A lysine projected from a helix at the centre of the site, ringed by aromatic, sulfur-bearing and acidic side chains of an 85-residue minibinder. It belonged to the target, a nitric oxide-sensitive transcriptional repressor of the Rrf2 family from Alphaproteobacteria. All structures and binding outcomes described here were computed, not measured.

Target sequence: MRLTKFTDYSLRVLMYAAMHEDRLVTIEETAEINAISRAHVKKVVMSLTRQGYLRGQRGRSGGFTLAMHPSQINLGKLIRQTEPDFRLVECLGPDNACALTPVCRLPRMMKRALAAFVAVFDAHTLADAITGKVTL

Starting binder: GYEAATLEEAIALLKKYLEDDLYLDAFEALQNAKLGEYSDENDDEWMRRFEKVDDAYDELSEKYKDDEDALIKELAKAMVDAYNN

Modelled complex:
Amino acid sequence: MRLTKFTDYSLRVLMYAAMHEDRLVTIEETAEINAISRAHVKKVVMSLTRQGYLRGQRGRSGGFTLAMHPSQINLGKLIRQTEPDFRLVECLGPDNACALTPVCRLPRMMKRALAAFVAVFDAHTLADAITGKVTL
Amino acid sequence: GYEAATLEEAIALLKKYLEDDLYLDAFEALQNAKLGEYSDENDDEWMRRFEKVDDAYDELSEKYKDDEDALIKELAKAMVDAYNN
Repeated sequence: MRLTKFTDYSLRVLMYAAMHEDRLVTIEETAEINAISRAHVKKVVMSLTRQGYLRGQRGRSGGFTLAMHPSQINLGKLIRQTEPDFRLVECLGPDNACALTPVCRLPRMMKRALAAFVAVFDAHTLADAITGKVTL
Repeated sequence: GYEAATLEEAIALLKKYLEDDLYLDAFEALQNAKLGEYSDENDDEWMRRFEKVDDAYDELSEKYKDDEDALIKELAKAMVDAYNN
């Protein structure tokens, strides 16, 4: 199973901001430290700000910070917002063209596996994902 | 024509969002309306266009730093170009 690029980048951006709670962080520094393009970081920040996870100025000259304490950010809720349909295989998607679907039990098994995956994150916050504050 | 209607739409979106320095929200709205919503499947093409507008803003914002109306006009043209190419 693989998370989307957008979900992966969203988690990295949020963790970076959580590690630097005392200040605004910039698009540029976030892109450099995470090895993500500036454009993708901007796209992620735009989305996370609309969802209420980040605040501050976006765009070329802007900085951002968490809009709430990391302990208030449930990871399961976050992942559901950034992964709207969790496609593991074709047969779990709305565009399923697999001829075996009517007689296959794999879709139900995959749904249970996905539920177990998300349940791990439901039990944790962003604060749980970071081990401490970085001063370096 | 179609290009003219898209340009007017881009200008309207820029006027709505540029006050908050949110020009990429304007392009995102245009691109989603015309090419479909951002997704993992279209990420490469969607982000290529997004980056073109972001790069254009860097150049145009310096050139037109004292003329917001001109900035909006030229940025709208860049958005239409990125959408079409």

That lysine, Lys43, lay in a basic stretch of the target with Lys42 and Arg50, beside nonpolar Ala39 and Met46. The binder met it with its second and third helices and the loop between them. Each round altered the parent sequence, meaning the best design up to that point.

The first round changed binder Trp46, which lay against target Lys43 from the third helix, to Tyr. The mutation was predicted to make the binder neither tighter nor looser than the parent sequence, and Trp46 stayed. Tyrosine kept the contact, suggesting that either ring could cover the lysine's hydrocarbon stem.

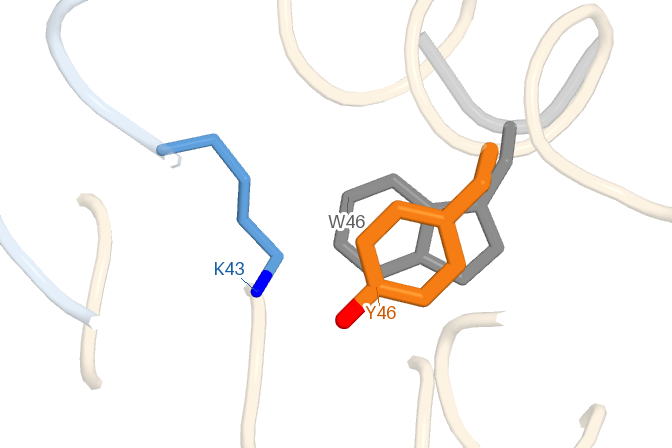
Binder Trp46 to Tyr beside target Lys43, with the old side chain gray, the new one orange and the target blue. Throughout, dashed lines are the polar contacts of just the one model drawn; a bond that most other predictions lack is treated as absent in the text.

Binder Ser61, farther along that helix and without a steady partner, was changed to Gln. In the model this left complex formation essentially unaffected, and it was not kept. The longer amide only grazed target Arg60, probably too lightly to matter.

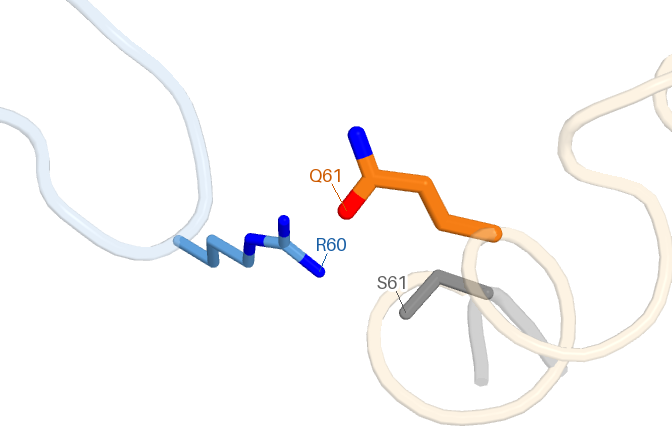
Binder Ser61 to Gln, near target Arg60.

The third round combined binder Phe50 to Glu with Glu51 to Leu. The phenylalanine had rested on target Lys43 and Met46, the glutamate on Ala39. The pair's predicted standing was far below the parent sequence, and no reliable bound arrangement emerged. Placing a carboxylate where a ring had covered methionine was a plausible cause, although neither mutation was tested alone.

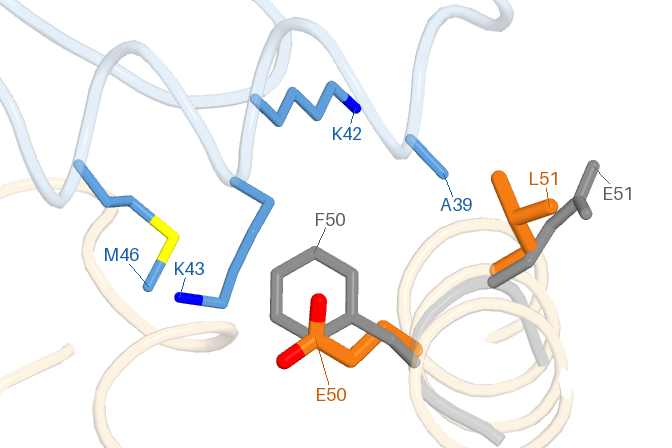
Binder Phe50 to Glu and Glu51 to Leu, overlaid on the parent's pose, with target Ala39, Lys42, Lys43 and Met46.

On the binder's second helix, Glu28 was changed to Lys. It had formed salt bridges with target Lys43 and Arg50 while leaning on Met46. Assessed by computation, the binder greatly underperformed the parent sequence and could not be placed with confidence. The charge reversal presumably turned attraction to both basic residues into repulsion.

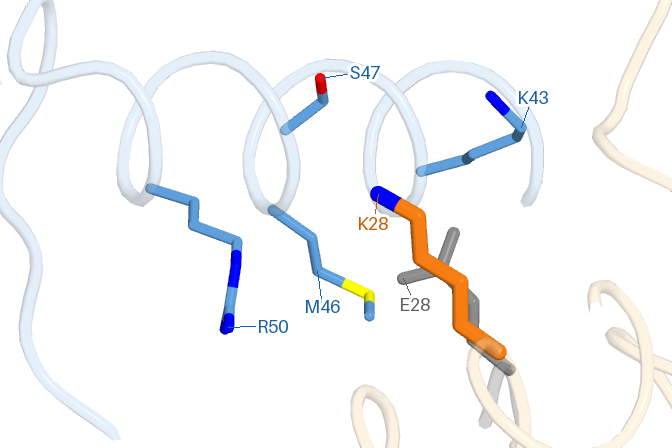
Binder Glu28 to Lys, with target Lys43, Met46, Ser47 and Arg50.

Binder Leu24, which touched target Lys42 and Met46 from the same helix, became Ser. This variant was expected to bind about as tightly as the parent sequence, which was retained. Serine still reached Met46 but not Lys42, and some contacts elsewhere with target Lys5 and Lys43 lapsed. The leucine's bulk appeared dispensable.

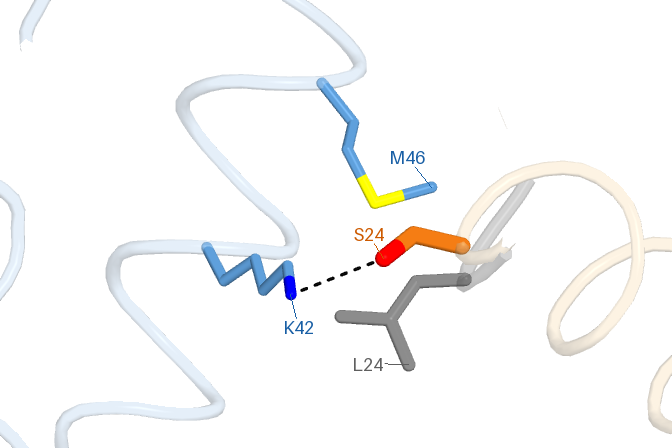
Binder Leu24 to Ser, with target Lys42 and Met46.

The sixth round paired binder Leu24 to Tyr with Asp54 to Glu, the aspartate having bridged from the third helix to target Lys42. Toward this target, the variant was predicted to be a worse binder than the parent sequence. Tyrosine kept the leucine's partners and glutamate added a salt bridge to target Arg38, but binder Phe50 came away from Lys43 and Met46. One or both larger side chains may have disturbed the central packing.

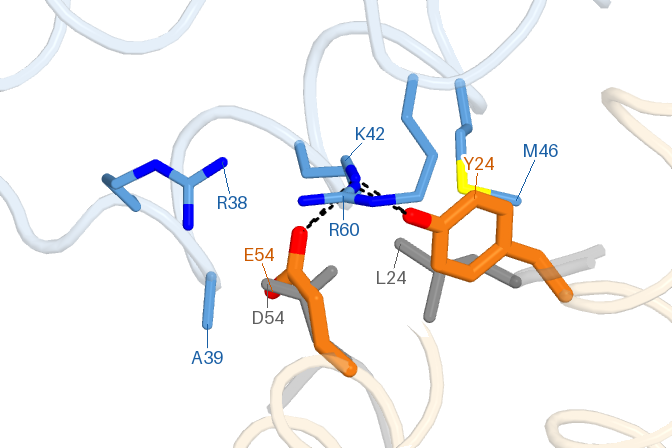
Binder Leu24 to Tyr and Asp54 to Glu, with target Arg38, Lys42 and Met46.

Binder Leu22 to Ser came together with Glu51 to Asn; the original residues had lain against target Arg58 and Ala39, respectively. The mutations made a looser binder in the prediction. Asparagine still met Ala39, whereas serine found no lasting partner. Lost cover for the arginine might explain the decline, but the two effects were not separated.

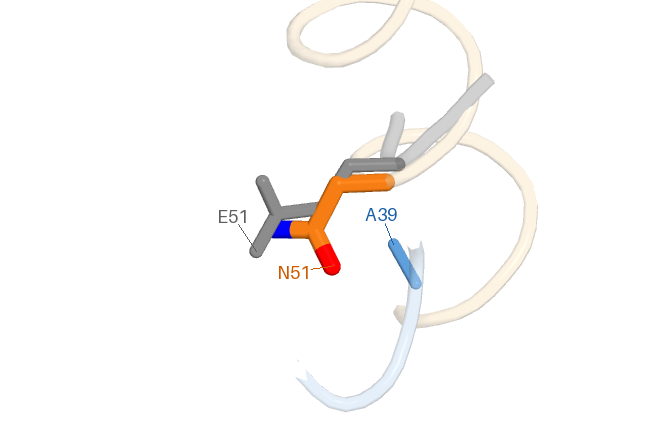
Binder Glu51 to Asn, beside target Ala39.

The eighth round changed binder Tyr38 to Arg and Asp54 to Lys. The tyrosine, in the connecting loop, had covered target Phe6 and Lys43, and the aspartate had paired with Lys42. The combination was computed to disfavor complex formation strongly, leaving no trustworthy model of the complex. Both mutations brought positive charge toward a basic surface, so repulsion was a likely reason.

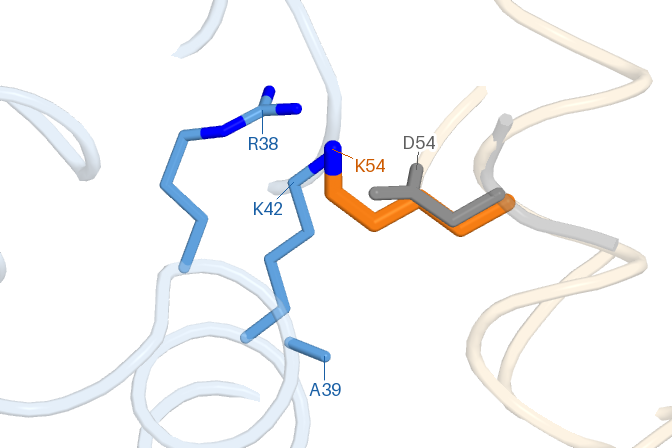
Binder Asp54 to Lys, overlaid on the parent's pose, with target Arg38, Ala39 and Lys42.

Binder Glu51, the neighbour of target Ala39, was next changed to Ser, along with Lys65 to Glu at a loop position with no steady contact. This set outperformed the parent sequence in the calculation, and both mutations were carried forward. Serine only brushed Ala39, and Glu65 remained unengaged. Binder Phe50 gained contact with target Lys42, while binder Asp54 stopped packing against that lysine and binder Asp44 lost its bridge to target Lys5. A smaller residue may have let the ring settle, or the added acid may have helped at long range.

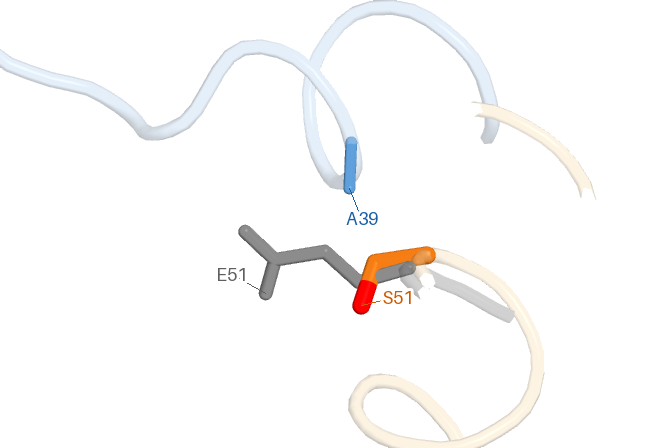
Binder Glu51 to Ser, beside target Ala39.

The tenth round changed binder Tyr38, still against target Phe6 and Lys43, to Asp. As modelled, the binder performed like the new parent sequence, so tyrosine remained. Aspartate gave up Phe6 but formed a salt bridge with Lys43, while binder Asp54 lost its bridge to target Lys42. Charge pairing seemed roughly to repay the lost aromatic contact.

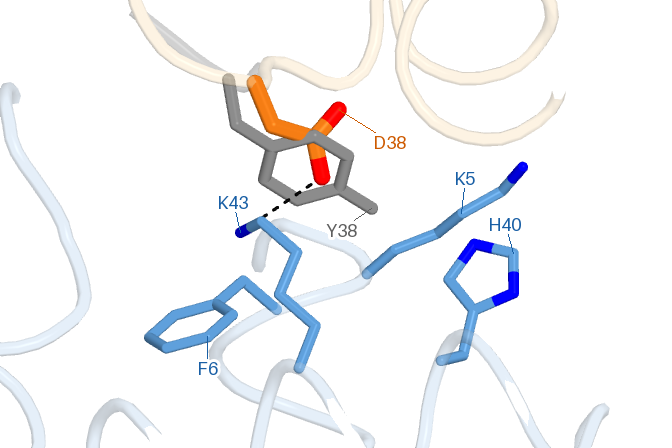
Binder Tyr38 to Asp, with target Lys5, Phe6, His40 and Lys43.

Binder Gln31 to Leu was then combined with Asp54 to Thr. The glutamine, on the second helix, had no regular partner, and the aspartate by now bridged target Arg38 and Lys42. The variant was predicted to bind more tightly than the parent sequence and replaced it. Leucine made no steady contact, and threonine merely skimmed target Ala39 and Lys42. The contacts did not explain the gain, though they suggested that these salt bridges were expendable.

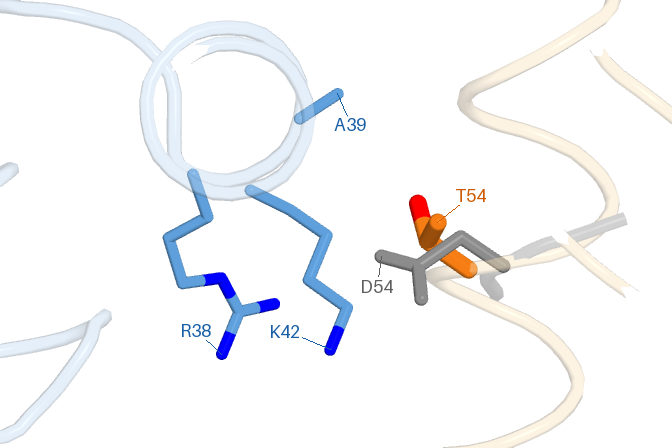
Binder Asp54 to Thr, with target Arg38, Ala39 and Lys42.

The twelfth round changed binder Asp20 to Glu and Tyr38 to Glu. The aspartate, on the first helix, had lightly touched target Arg58, while the tyrosine lay on Phe6 and Lys43. Against the target, this was computed to be a worse binder than the parent sequence. Both glutamates made only glancing contact with those partners, and binder Asp43 no longer lay along target Lys5. Unlike aspartate at position 38, glutamate formed no compensating salt bridge, which may have contributed.

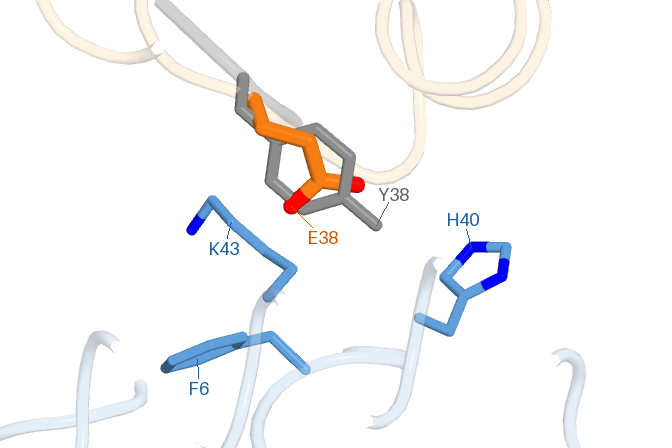
Binder Tyr38 to Glu, with target Phe6, His40 and Lys43.

Binder Ser61 to Arg was tried with Glu65 to Gln. The serine's backbone had come to form a hydrogen bond with target Arg60, and the glutamate had no steady partner. Predicted binding became neither tighter nor looser, and neither mutation was kept. The new arginine lay against target Arg60 and hydrogen-bonded to the backbone there and at Gly59, while the glutamine just reached Arg60. The closeness of two positive charges perhaps cancelled the benefit.

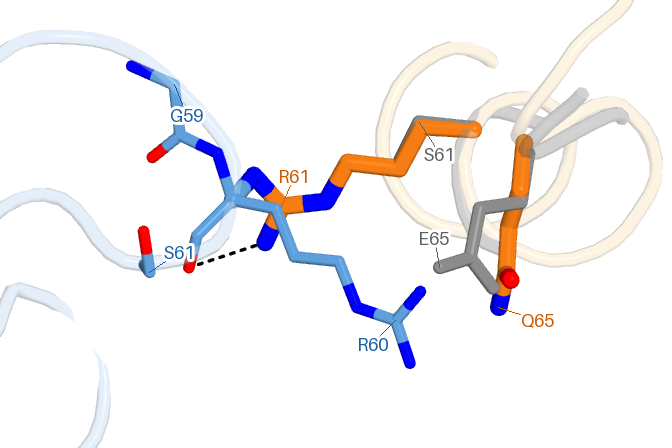
Binder Ser61 to Arg and Glu65 to Gln, with the target's Gly59, Arg60 and Ser61.

The fourteenth round changed binder Tyr38, the loop's contact with target Phe6 and Lys43, to Trp. The mutation was predicted to favor complex formation and entered the parent sequence. Tryptophan retained both partners and also reached target Lys5, His40 and Val44. Elsewhere, binder Asp20 and Asp55 gained salt bridges to target Arg58 and Arg38, respectively. The broader indole probably filled the space between the two target helices more completely.

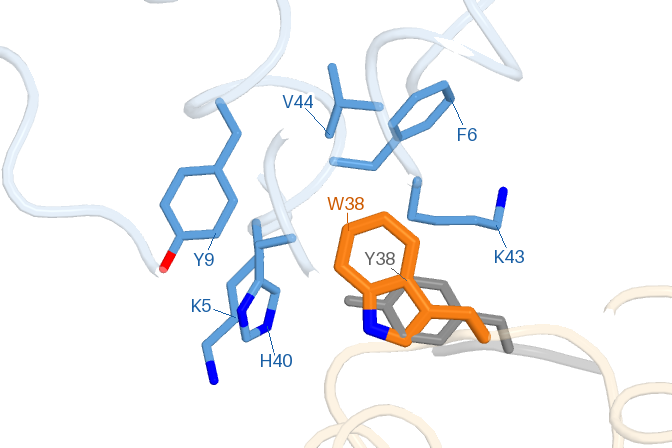
Binder Tyr38 to Trp, with target Lys5, Phe6, Tyr9, His40, Lys43 and Val44.

Binder Asp43, early in the third helix, was changed to Tyr. It had held target Lys5 by a salt bridge and His40 by a hydrogen bond. The variant's computed standing fell far below the parent sequence. Tyrosine still touched Lys5 and bonded to His40, but the salt bridge vanished and binder Trp38 lost both of those residues. The ring likely cost a charge pair and unsettled the tryptophan as well.

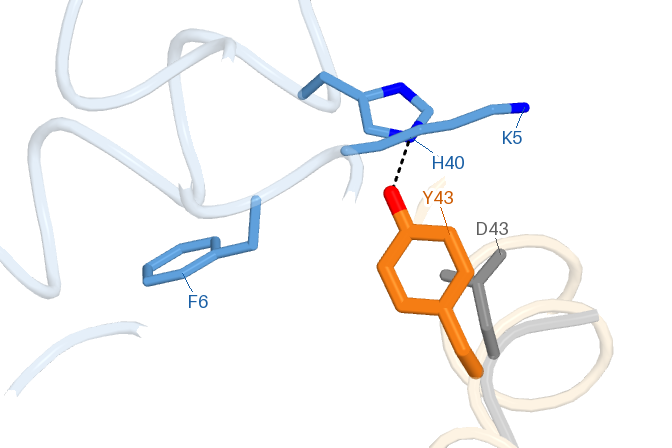
Binder Asp43 to Tyr, with the parent overlaid on the new pose, beside target Lys5, Phe6 and His40.

One turn along, binder Met47 was changed to Glu, having nestled among target Ala39, His40 and Lys43. Assessed in the model, the binder underperformed the parent sequence by a wide margin, with no dependable bound position. Even on this basic target, a close-packed spot apparently could not repay the cost of stripping water from a carboxylate.

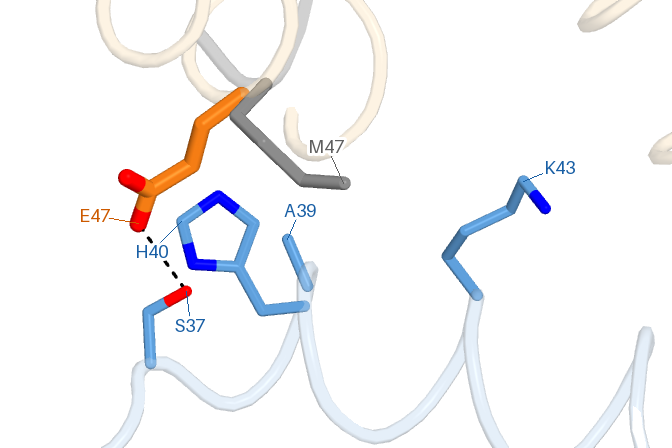
Binder Met47 to Glu, with target Ser37, Ala39, His40 and Lys43.

The seventeenth round joined binder Glu28 to Arg with Phe50 to Trp. The glutamate had bridged target Lys43 and Arg50, and the phenylalanine had covered Ala39, Lys42, Lys43 and Met46. This variant was expected to bind far less tightly than the parent sequence. Tryptophan kept most of the packing and hydrogen-bonded to the Ala39 backbone, but arginine lost the bridges and sat close to target Arg50. Given the earlier result with lysine, charge reversal was the likelier cause, though tryptophan's own effect remained unknown.

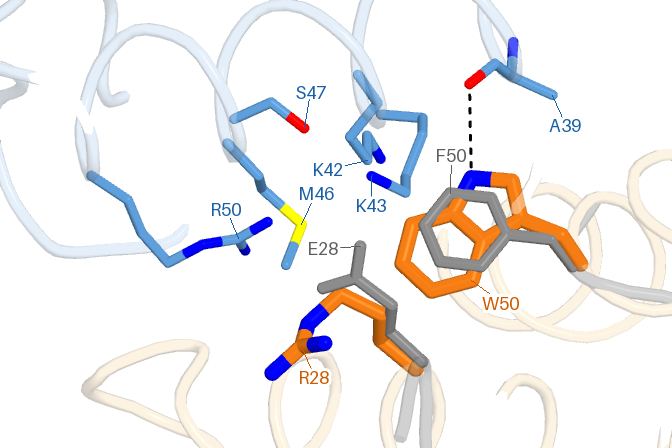
Binder Glu28 to Arg and Phe50 to Trp, with target Ala39, Lys43, Met46 and Arg50.

Another round combined binder Met47 to Glu, at the contact with target Ala39, His40 and Lys43, and Ser61 to Ala, at the backbone hydrogen bond to target Arg60. The prediction was a much worse binder than the parent sequence. Glutamate turned to hydrogen-bond with target Ser37, keeping His40 but leaving Ala39 and Lys43, while alanine rested on Arg60. Since Met47 to Glu had been so damaging alone, it probably sufficed here too.

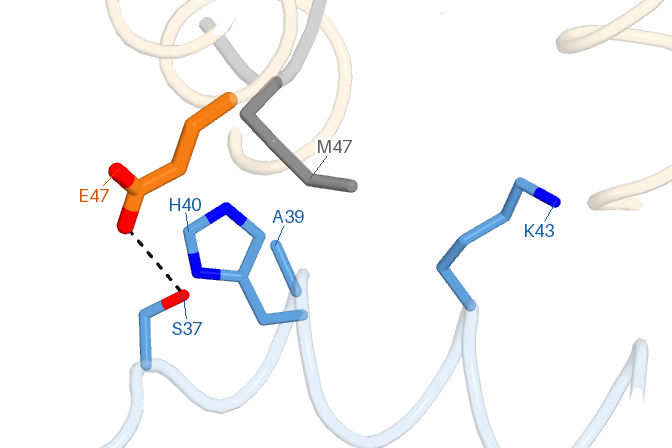
Binder Met47 to Glu, among target Ser37, Ala39, His40 and Lys43.

The nineteenth round changed binder Leu24 to Met and Asp40 to Glu. The leucine had touched target Lys42 and Met46, and the loop aspartate had lain against Thr4 and Lys5, hydrogen-bonding to the lysine's backbone. Together the mutations were predicted to disfavor complex formation sharply. Methionine kept only Met46, glutamate scarcely reached Lys5, and binder Trp38 slipped from target Val44. Because position 24 had tolerated serine, suspicion fell on the longer acid and its lost backbone bond, though that mutation was not isolated.

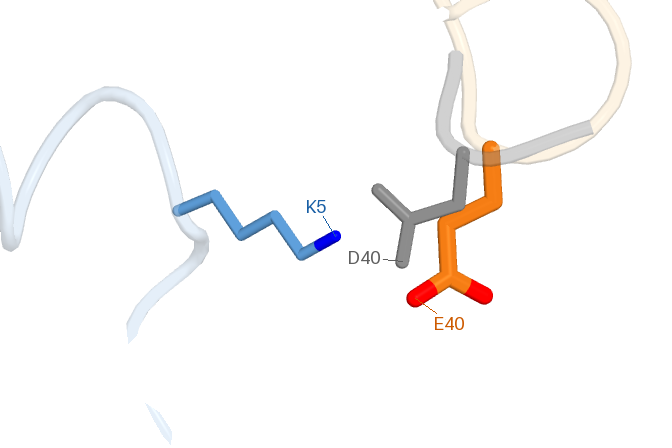
Binder Asp40 to Glu, with the parent overlaid on the new pose, beside target Lys5.

The best design overall came from the fourteenth round and carried Gln31 to Leu, Tyr38 to Trp, Glu51 to Ser, Asp54 to Thr and Lys65 to Glu. It was predicted to bind far better than the starting binder, with a confidently modelled interface.

Final binder: GYEAATLEEAIALLKKYLEDDLYLDAFEALLNAKLGEWSDENDDEWMRRFSKVTDAYDELSEKYEDDEDALIKELAKAMVDAYNN

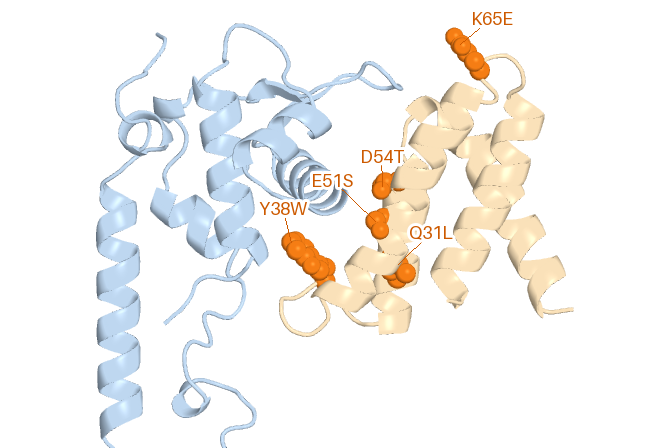
The final complex, with the target pale blue, the binder pale orange and the side chains that differ from the start as orange spheres.

The predictions favored a binder that surrounded target Lys43 with nonpolar side chains and edged them with well-placed acids. The centre comprised a broad aromatic at binder position 38, methionine at 47, phenylalanine at 50, and tryptophan or tyrosine at 46. Around it, binder Glu28 paired with target Lys43 and Arg50, while the short acids Asp40 and Asp43 held the backbone and the charge of target Lys5. Binder positions 24 and 61 tolerated some change, and small polar residues suited 51 and 54, although each arrived with a second mutation.

The predictions disfavored positive charge at binder position 28, an acid at 47 and tyrosine at 43. On the weaker evidence of paired mutations, they also argued against basic residues at 38 and 54, an acid at 50 and a longer acid at 40. For all the target's positive charge, they favored an acid where it could reach a partner without giving up the central packing.